The binder covers a patch of the target, a DUF2442 domain-containing protein from a Flavobacteriales bacterium, where short strands and their connecting loops lie between helices. The surface mixes exposed backbone and hydrophobic side chains with charges of both signs. The binder is a nanobody, numbered sequentially along its chain rather than by an antibody scheme. All structures and binding effects here are computed, not measured, and may be mistaken.

Target sequence: MSTRKPIIQDPVNALIREHGVRITAVHAIKDANLLLVMLNSGRLEFPLDSFQRLAKATAAQLSRYELLPDGAGVEWPELDEHLSLRGFLLSTMSRMLTRPTRTVSRRSKRAVA

Starting nanobody: QVQLVESGGGLVQVGGSLRLSCVVSGSDFEKSLVGWYRQAPGKRREMVADITGSGSPNYAGSVKGRFTISRDNAKKTSYLQMNNVKPEDTGVYYCRLTGDHFYWGQGTQVTVSS

The two are predicted to dock like this:
């Protein structure tokens, strides 16, 4: 009841459960420095080298991953890497919220200059 | 570093009750989903129940009405109350913490005997 502190509540995990969002596949494309995280509702894209253990792996090792039973995460046992859907979504949201485009501007960064 | 320690497993008679605990250290427990999973011999690990940081629970159909998950954020602990247990509840029970990364505990054995 008095979890009053929004920082205690985990709204991202709650939304994942409420909407049934799950990881359906992962594709690492080393030559493009790209990690695709496929969802039942869309896809997310990340620079592969933003995940150090993945960036150092061979293509074969990257293809040997396991999805959690509920699709809430993916693990690469050979790499000892365990990434959650929550983490992927939060990273995407954080990047979008903290990187304003030059077209938006609150004039503070008429970046176009 | 994150550690999860399950306890409370053991032998329980059909129709009996058992309470599992998972103590978490080294994390922002309040911001993470915590859940219980089980694996019977020869089967894949399956979800039993999970609970959000704010206390919203979710259950697999096979345990709904019999099991109750809860959490105490001050103690960084999750509990799984298992009531009216059945032989098919036998297995190793694992705690999982899901934040930006996810972590498994080592598991605790639950054996239901008649």
């Amino acid at each position: 009841m008095s979890t009053r502190k929004p920082i205690i509540q985990d709204p991202v995990n709650a939304l994942i459960r409420e909407h049934g969002v799950r990881i359906t596949a992962v594709h690492a494309i080393k030559d493009a420095n790209l990690l695709l995280v496929m969802l039942n509702s869309g896809r997310l894209e990340f620079p592969l080298d933003s995940f150090q253990r993945l960036a150092k792996a061979t293509a074969a090792q990257l293809s040997r991953y396991e999805l959690l039973p509920d699709g809430a995460g993916v693990e690469w046992p050979e790499l000892d890497e365990h990434l959650s859907l929550r983490g992927f979504l939060l990273s995407t949201m954080s990047r979008m919220l903290t990187r304003p485009t030059r077209t938006v501007s609150r004039r503070s960064k008429r970046a176009v200059a | 570093q994150v550690q999860l320690v399950e306890s409370g497993g053991g032998l329980v008679q059909v129709g009996g009750s058992l309470r599992l605990s998972c103590v978490v250290s080294g994390s922002d427990f309040e911001k993470s989903l915590v859940g219980w999973y089980r694996q019977a011999p020869g089967k894949r690990r399956e979800m039993v129940a999970d609970i959000t940081g704010s206390g919203s629970p979710n259950y697999a159909g096979s345990v709904k009405g019999r099991f109750t998950i809860s959490r105490d954020n001050a103690k960084k602990t999750s509990y799984l109350q298992m009531n009216n247990v059945k032989p098919e509840d036998t297995g190793v029970y694992y705690c999982r913490l899901t934040g930006d990364h996810f972590y498994w505990g080592q598991g605790t054995q639950v054996t239901v005997s008649s």

At the start, the binder's CDR3 runs along the target strand carrying H82, L83 and S84. CDR1 and CDR2 meet the target around N13 and R17, while framework residues reach its L68 and D70. Each trial alters the parent sequence, meaning the best design so far.

Trial 1 combines G53->P in CDR2 with D100->Y and H101->R in CDR3, and predicted affinity rises. Y100 gives up the aspartate's salt bridge to the target's R86, but keeps the backbone hydrogen bonds to S84 and extends its contact from G87 to L90. R101 trades contact with L83 for H82 and a salt bridge to E81, despite the like charge of R53 nearby. P53 only grazes the target's D10. Some hydrogen bonds elsewhere disappear, and this trial cannot apportion the credit. All three substitutions enter the parent sequence.

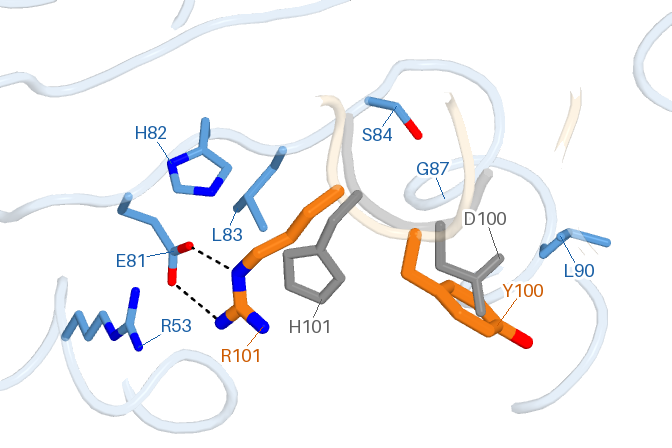
D100->Y and H101->R near the target's E81, S84 and L90, with old side chains gray, new ones orange and target residues blue. Dashes in these pictures mark polar contacts in a single prediction; the text goes by what most predictions agree on, which may be fewer bonds.

Trial 2 makes T98->D in CDR3. Predicted affinity rises, and D98 is kept. Threonine only brushed the target's S84 and R86, whereas aspartate hydrogen-bonds to S84 and makes a backbone hydrogen bond with R86. A small acid plausibly suits a site beside a hydroxyl and a positive charge. Around the target's D70, the binder's Y37 regains a hydrogen bond while its R96 loses a salt bridge.

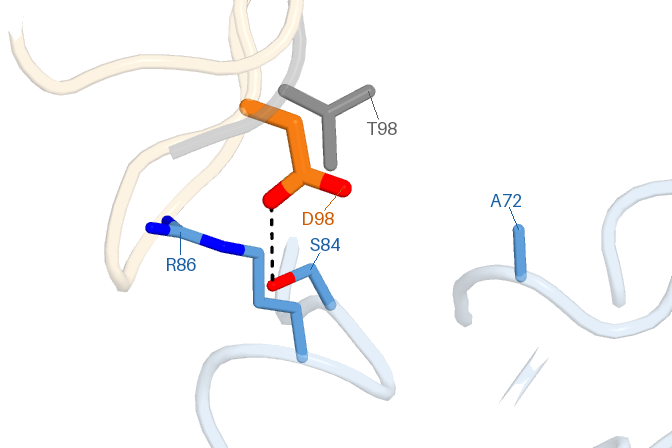
T98->D with the target's A72, S84 and R86.

With N58->L in CDR2, trial 3 sees predicted affinity fall. Both side chains rest against the target's R17, so the contacts do not explain the loss. A polar amide may simply be the better neighbor for an arginine.

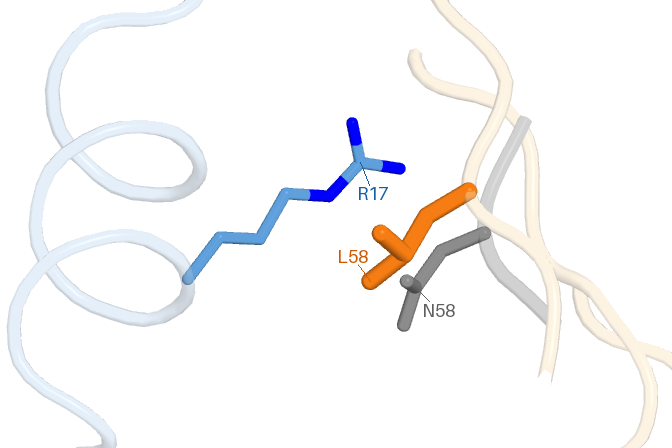
N58->L beside the target's R17.

Trial 4 tests R96->Y in CDR3, and predicted affinity falls sharply. Arginine lies against the target's L68 and hydrogen-bonds to the backbone of A72. Tyrosine finds no lasting contact, and the binder's Y37 lets go of D70. A rigid ring probably cannot reproduce the reach and hydrogen bonding of arginine.

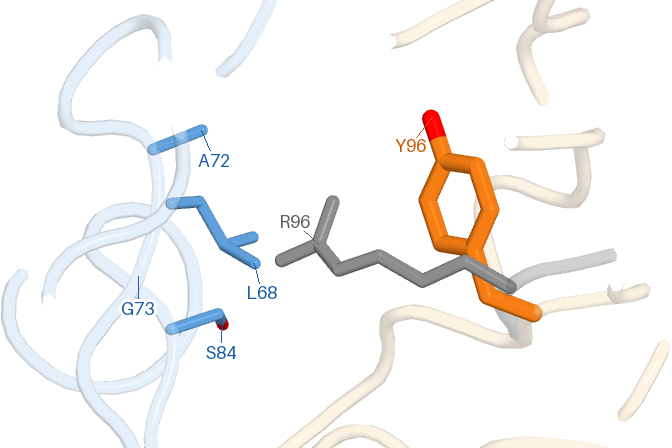
R96->Y with the target's L68, A72, G73 and S84.

In trial 5, D98->H brings a large fall in predicted affinity. The aspartate's bonds to the target's S84 and R86 have no clear replacement, because the variant cannot be placed reliably on the target. Histidine's extra bulk and lack of negative charge are both possible causes.

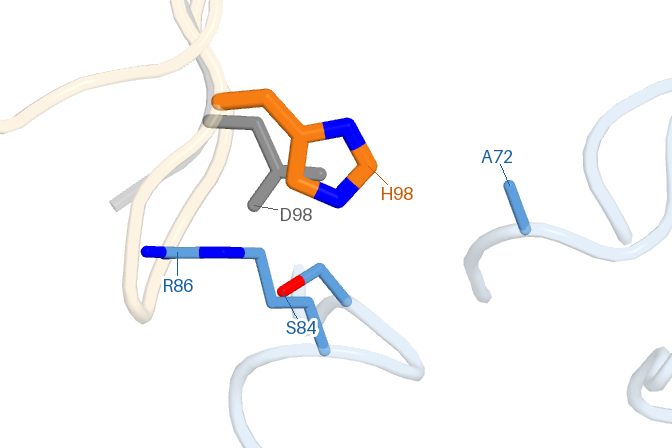
D98->H with the target's A72, S84 and R86.

Trial 6 introduces F102->Y in CDR3, and predicted affinity drops steeply. Phenylalanine nestles among the target's L68, G73, V74, E75, H82, L83 and S84. Tyrosine occupies much the same site and adds hydrogen bonds to E75 and the V74 backbone. Those bonds may not repay the cost of crowding the site and stripping water from a hydroxyl.

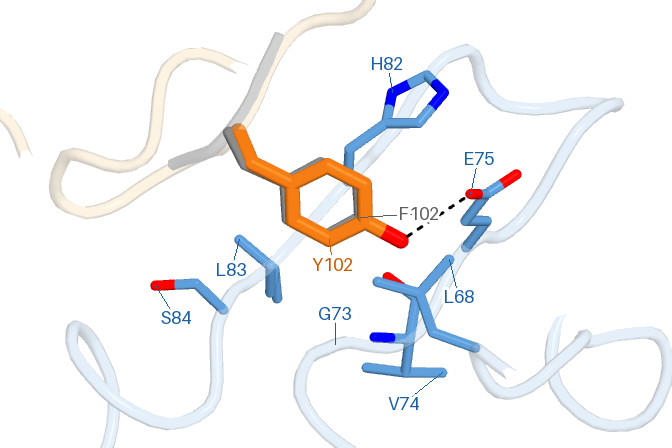
F102->Y among the target's L68, V74, E75 and L83.

F102->W follows in trial 7, and predicted affinity falls a long way. No dependable binding arrangement emerges. The target's pocket around L68, V74 and L83, which accommodates phenylalanine, is probably too tight for a double ring.

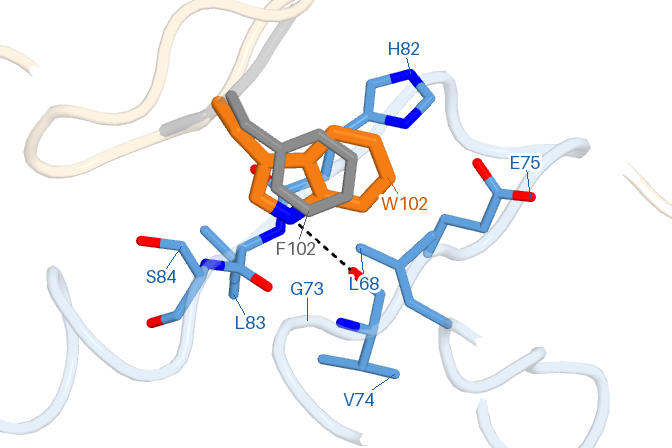
F102->W with the target's L68, G73, V74 and L83.

Trial 8 makes S32->M in CDR1. Predicted affinity rises, so M32 joins the parent sequence. Serine had no steady contact, and methionine only skims the target's R86. So faint a touch explains little, though methionine might help shape the binder's own loop.

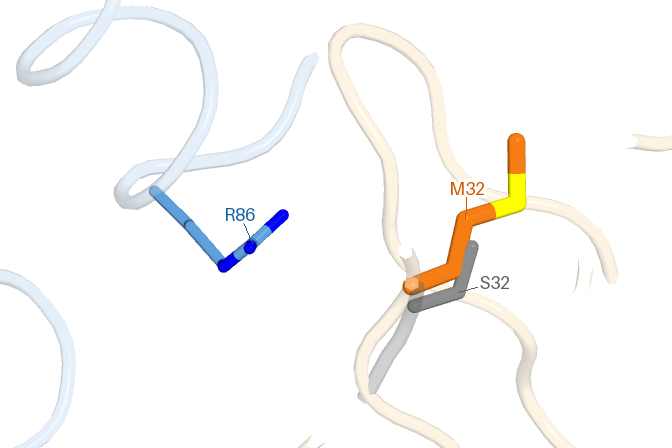
S32->M near the target's R86.

Trial 9 repeats N58->L, now with M32 present, and the fall in predicted affinity is large. Leucine again meets the target's R17 as asparagine does, while the binder's T52 loses touch with N13. The cause remains unclear, but the direction holds in both backgrounds.

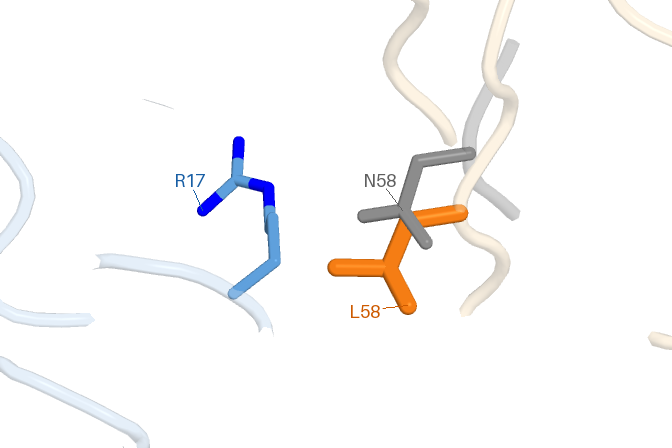
N58->L next to the target's R17.

In trial 10, D98->N sends predicted affinity far down. Asparagine still touches the target's R86, but hydrogen-bonds to N13 in place of the aspartate's partners, S84 and R86. The binder's K31 also loses its backbone bond to R86. Since the two side chains are nearly the same size, the negative charge appears to matter.

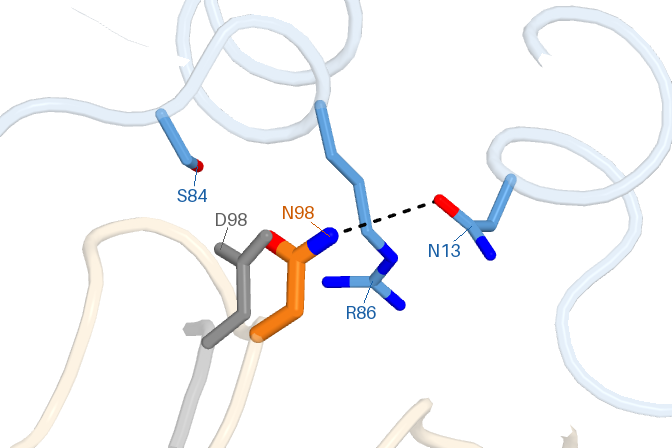
D98->N with the target's N13, S84 and R86.

Trial 11 joins P57->Y in CDR2 with R96->K and Y100->Q in CDR3, and predicted affinity falls heavily. Y57 loses proline's faint contact with the target's R17. K96 keeps the positive charge but not the hydrogen bond to A72. Q100 loses the backbone bonds to S84 and the ring's contact with the helix at L90 and S91. The binder's S56 also releases R17. No single substitution can be assigned the blame.

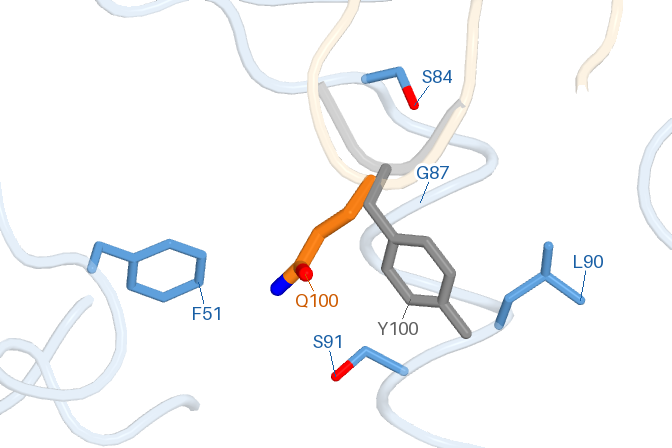
Y100->Q with the target's S84, G87, L90 and S91.

Trial 12 reverses a charge with R101->E, producing a steep fall in predicted affinity. Arginine forms a salt bridge with the target's E81 and a hydrogen bond to the D80 backbone, whereas the glutamate variant has no trustworthy placement. Repulsion from these acidic residues likely outweighs any attraction to R53.

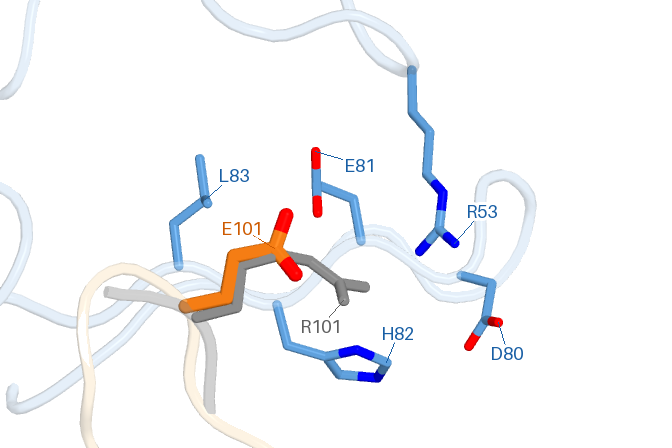
R101->E with the target's R53, D80 and E81.

Trial 13 brings together S56->T in CDR2, Y100->I and F102->Y. Predicted affinity falls sharply. T56 loses serine's hydrogen bonds to the target's R17. I100 keeps the backbone pairing with S84 but does not reach L90 or S91, and Y102 again bonds to E75. Because F102->Y is costly alone, the effect of the other substitutions stays uncertain.

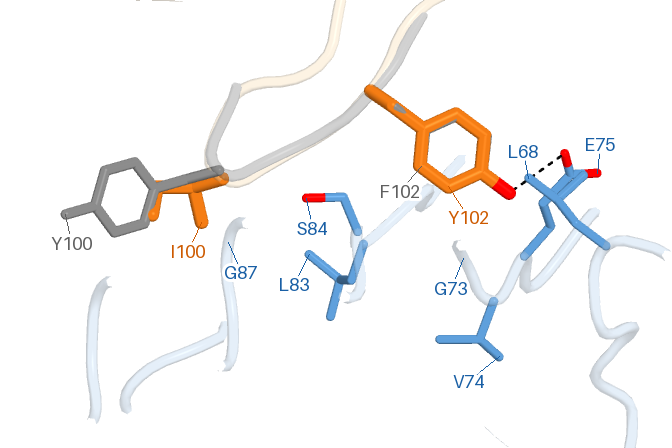
F102->Y and Y100->I with the target's L68, E75, S84 and G87.

Under R96->N, D98->Y and R101->G, all in CDR3, predicted affinity plunges in trial 14. The replaced residues bonded to the target's A72, S84, R86, D80 and E81, and without them the complex cannot be modelled with confidence. This fits the earlier losses at each position without separating their effects.

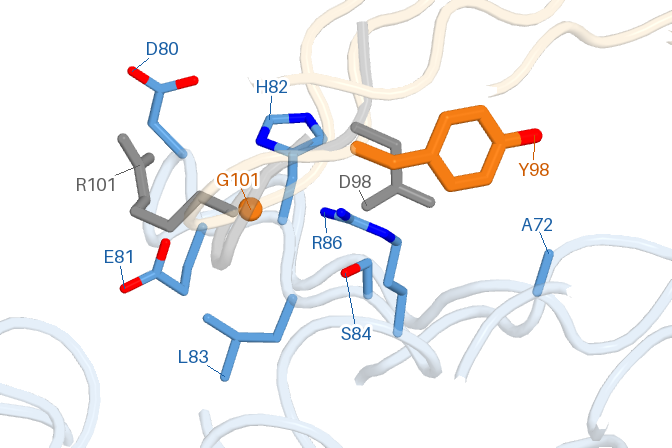
R101->G and D98->Y, overlaid on the parent's pose, with the target's E81, S84 and R86.

Trial 15 returns to F102->Y alone, this time alongside M32. Predicted affinity falls, though less steeply than in trial 6. Tyrosine once more adds hydrogen bonds to the target's V74 backbone and E75, a reminder that extra bonds need not improve a design.

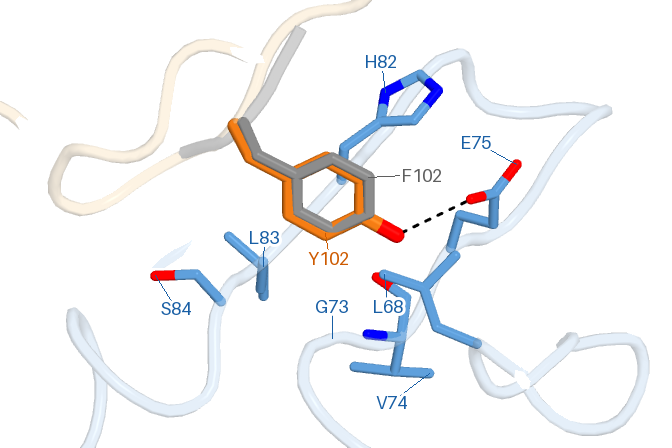
F102->Y with the target's V74, E75, H82 and L83.

Trial 16 restores the starting residue with R101->H, and predicted affinity falls markedly. Histidine touches the target's H82 and L83 and hydrogen-bonds to E81, but the salt bridge and the bond to D80 are gone. The binder's K31 and S56 also lose their hydrogen bonds. Arginine's length and dependable charge seem valuable, suggesting that it contributed in trial 1.

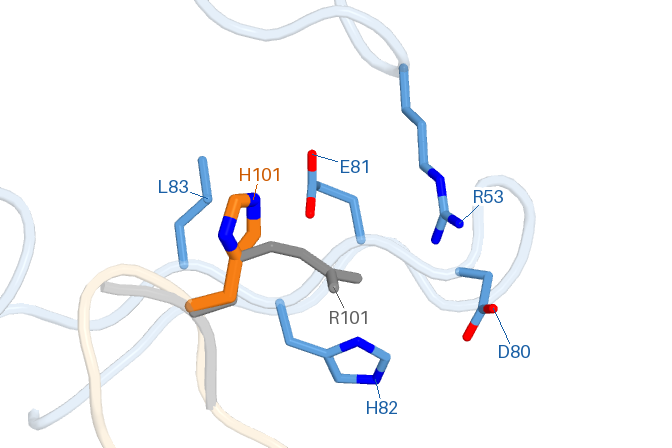
R101->H with the target's D80, E81, H82 and L83.

Trial 17 makes L33->N in CDR1. Predicted affinity rises, and N33 is retained. Leucine only brushed the target's N13, R17 and R86, while asparagine hydrogen-bonds to N13, so an amide appears better matched to these polar surroundings. Elsewhere, the binder's Y37 gains contact with L68, and its Y100 loses a hydrogen bond to S84 while keeping the backbone pairing.

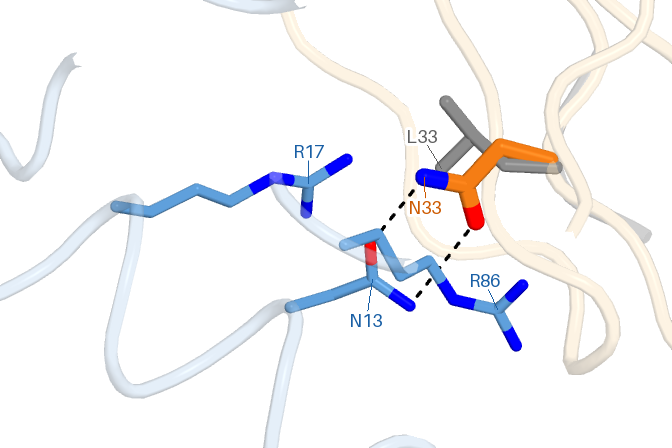
L33->N with the target's N13, R17 and R86.

The best design overall carries S32->M, L33->N, G53->P, T98->D, D100->Y and H101->R. Its predicted affinity is far above that of the starting nanobody, and its interface is modelled with confidence.

Final nanobody: QVQLVESGGGLVQVGGSLRLSCVVSGSDFEKMNVGWYRQAPGKRREMVADITPSGSPNYAGSVKGRFTISRDNAKKTSYLQMNNVKPEDTGVYYCRLDGYRFYWGQGTQVTVSS

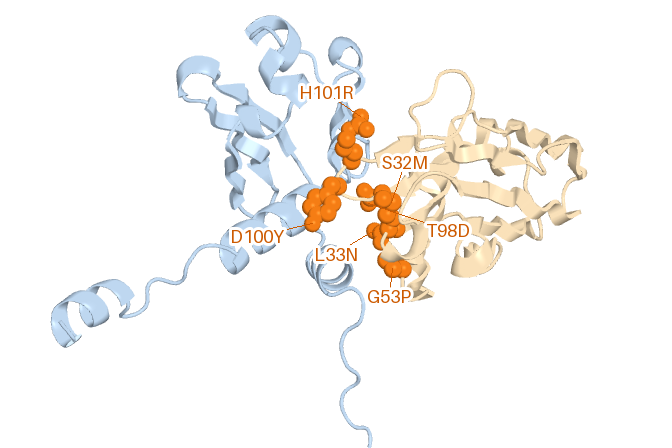
The final complex, with the target pale blue, the binder pale orange and side chains that differ from the start as orange spheres.

The predictions favor a binder whose CDR3 pairs with the target's backbone at H82 and S84 and presents closely matched side chains. At binder position 102 they favor phenylalanine, in the pocket by the target's L68, V74 and L83. They favor a small acid at 98 beside S84 and R86, arginine at 101 facing D80 and E81, and arginine at 96 reaching L68 and A72. Tyrosine at 100 covers the target's helix from G87 to S91, although it is never tested alone.

Outside CDR3, the favored design offers asparagine at 33 to the target's N13, keeps the binder's D50, S56 and N58 around R17, and has methionine at 32 for reasons that remain unclear. The predictions argue against enlarging the ring at 102 or adding a hydroxyl to it, removing the charge at 98, weakening or reversing it at 101, and placing tyrosine at 96 or leucine at 58.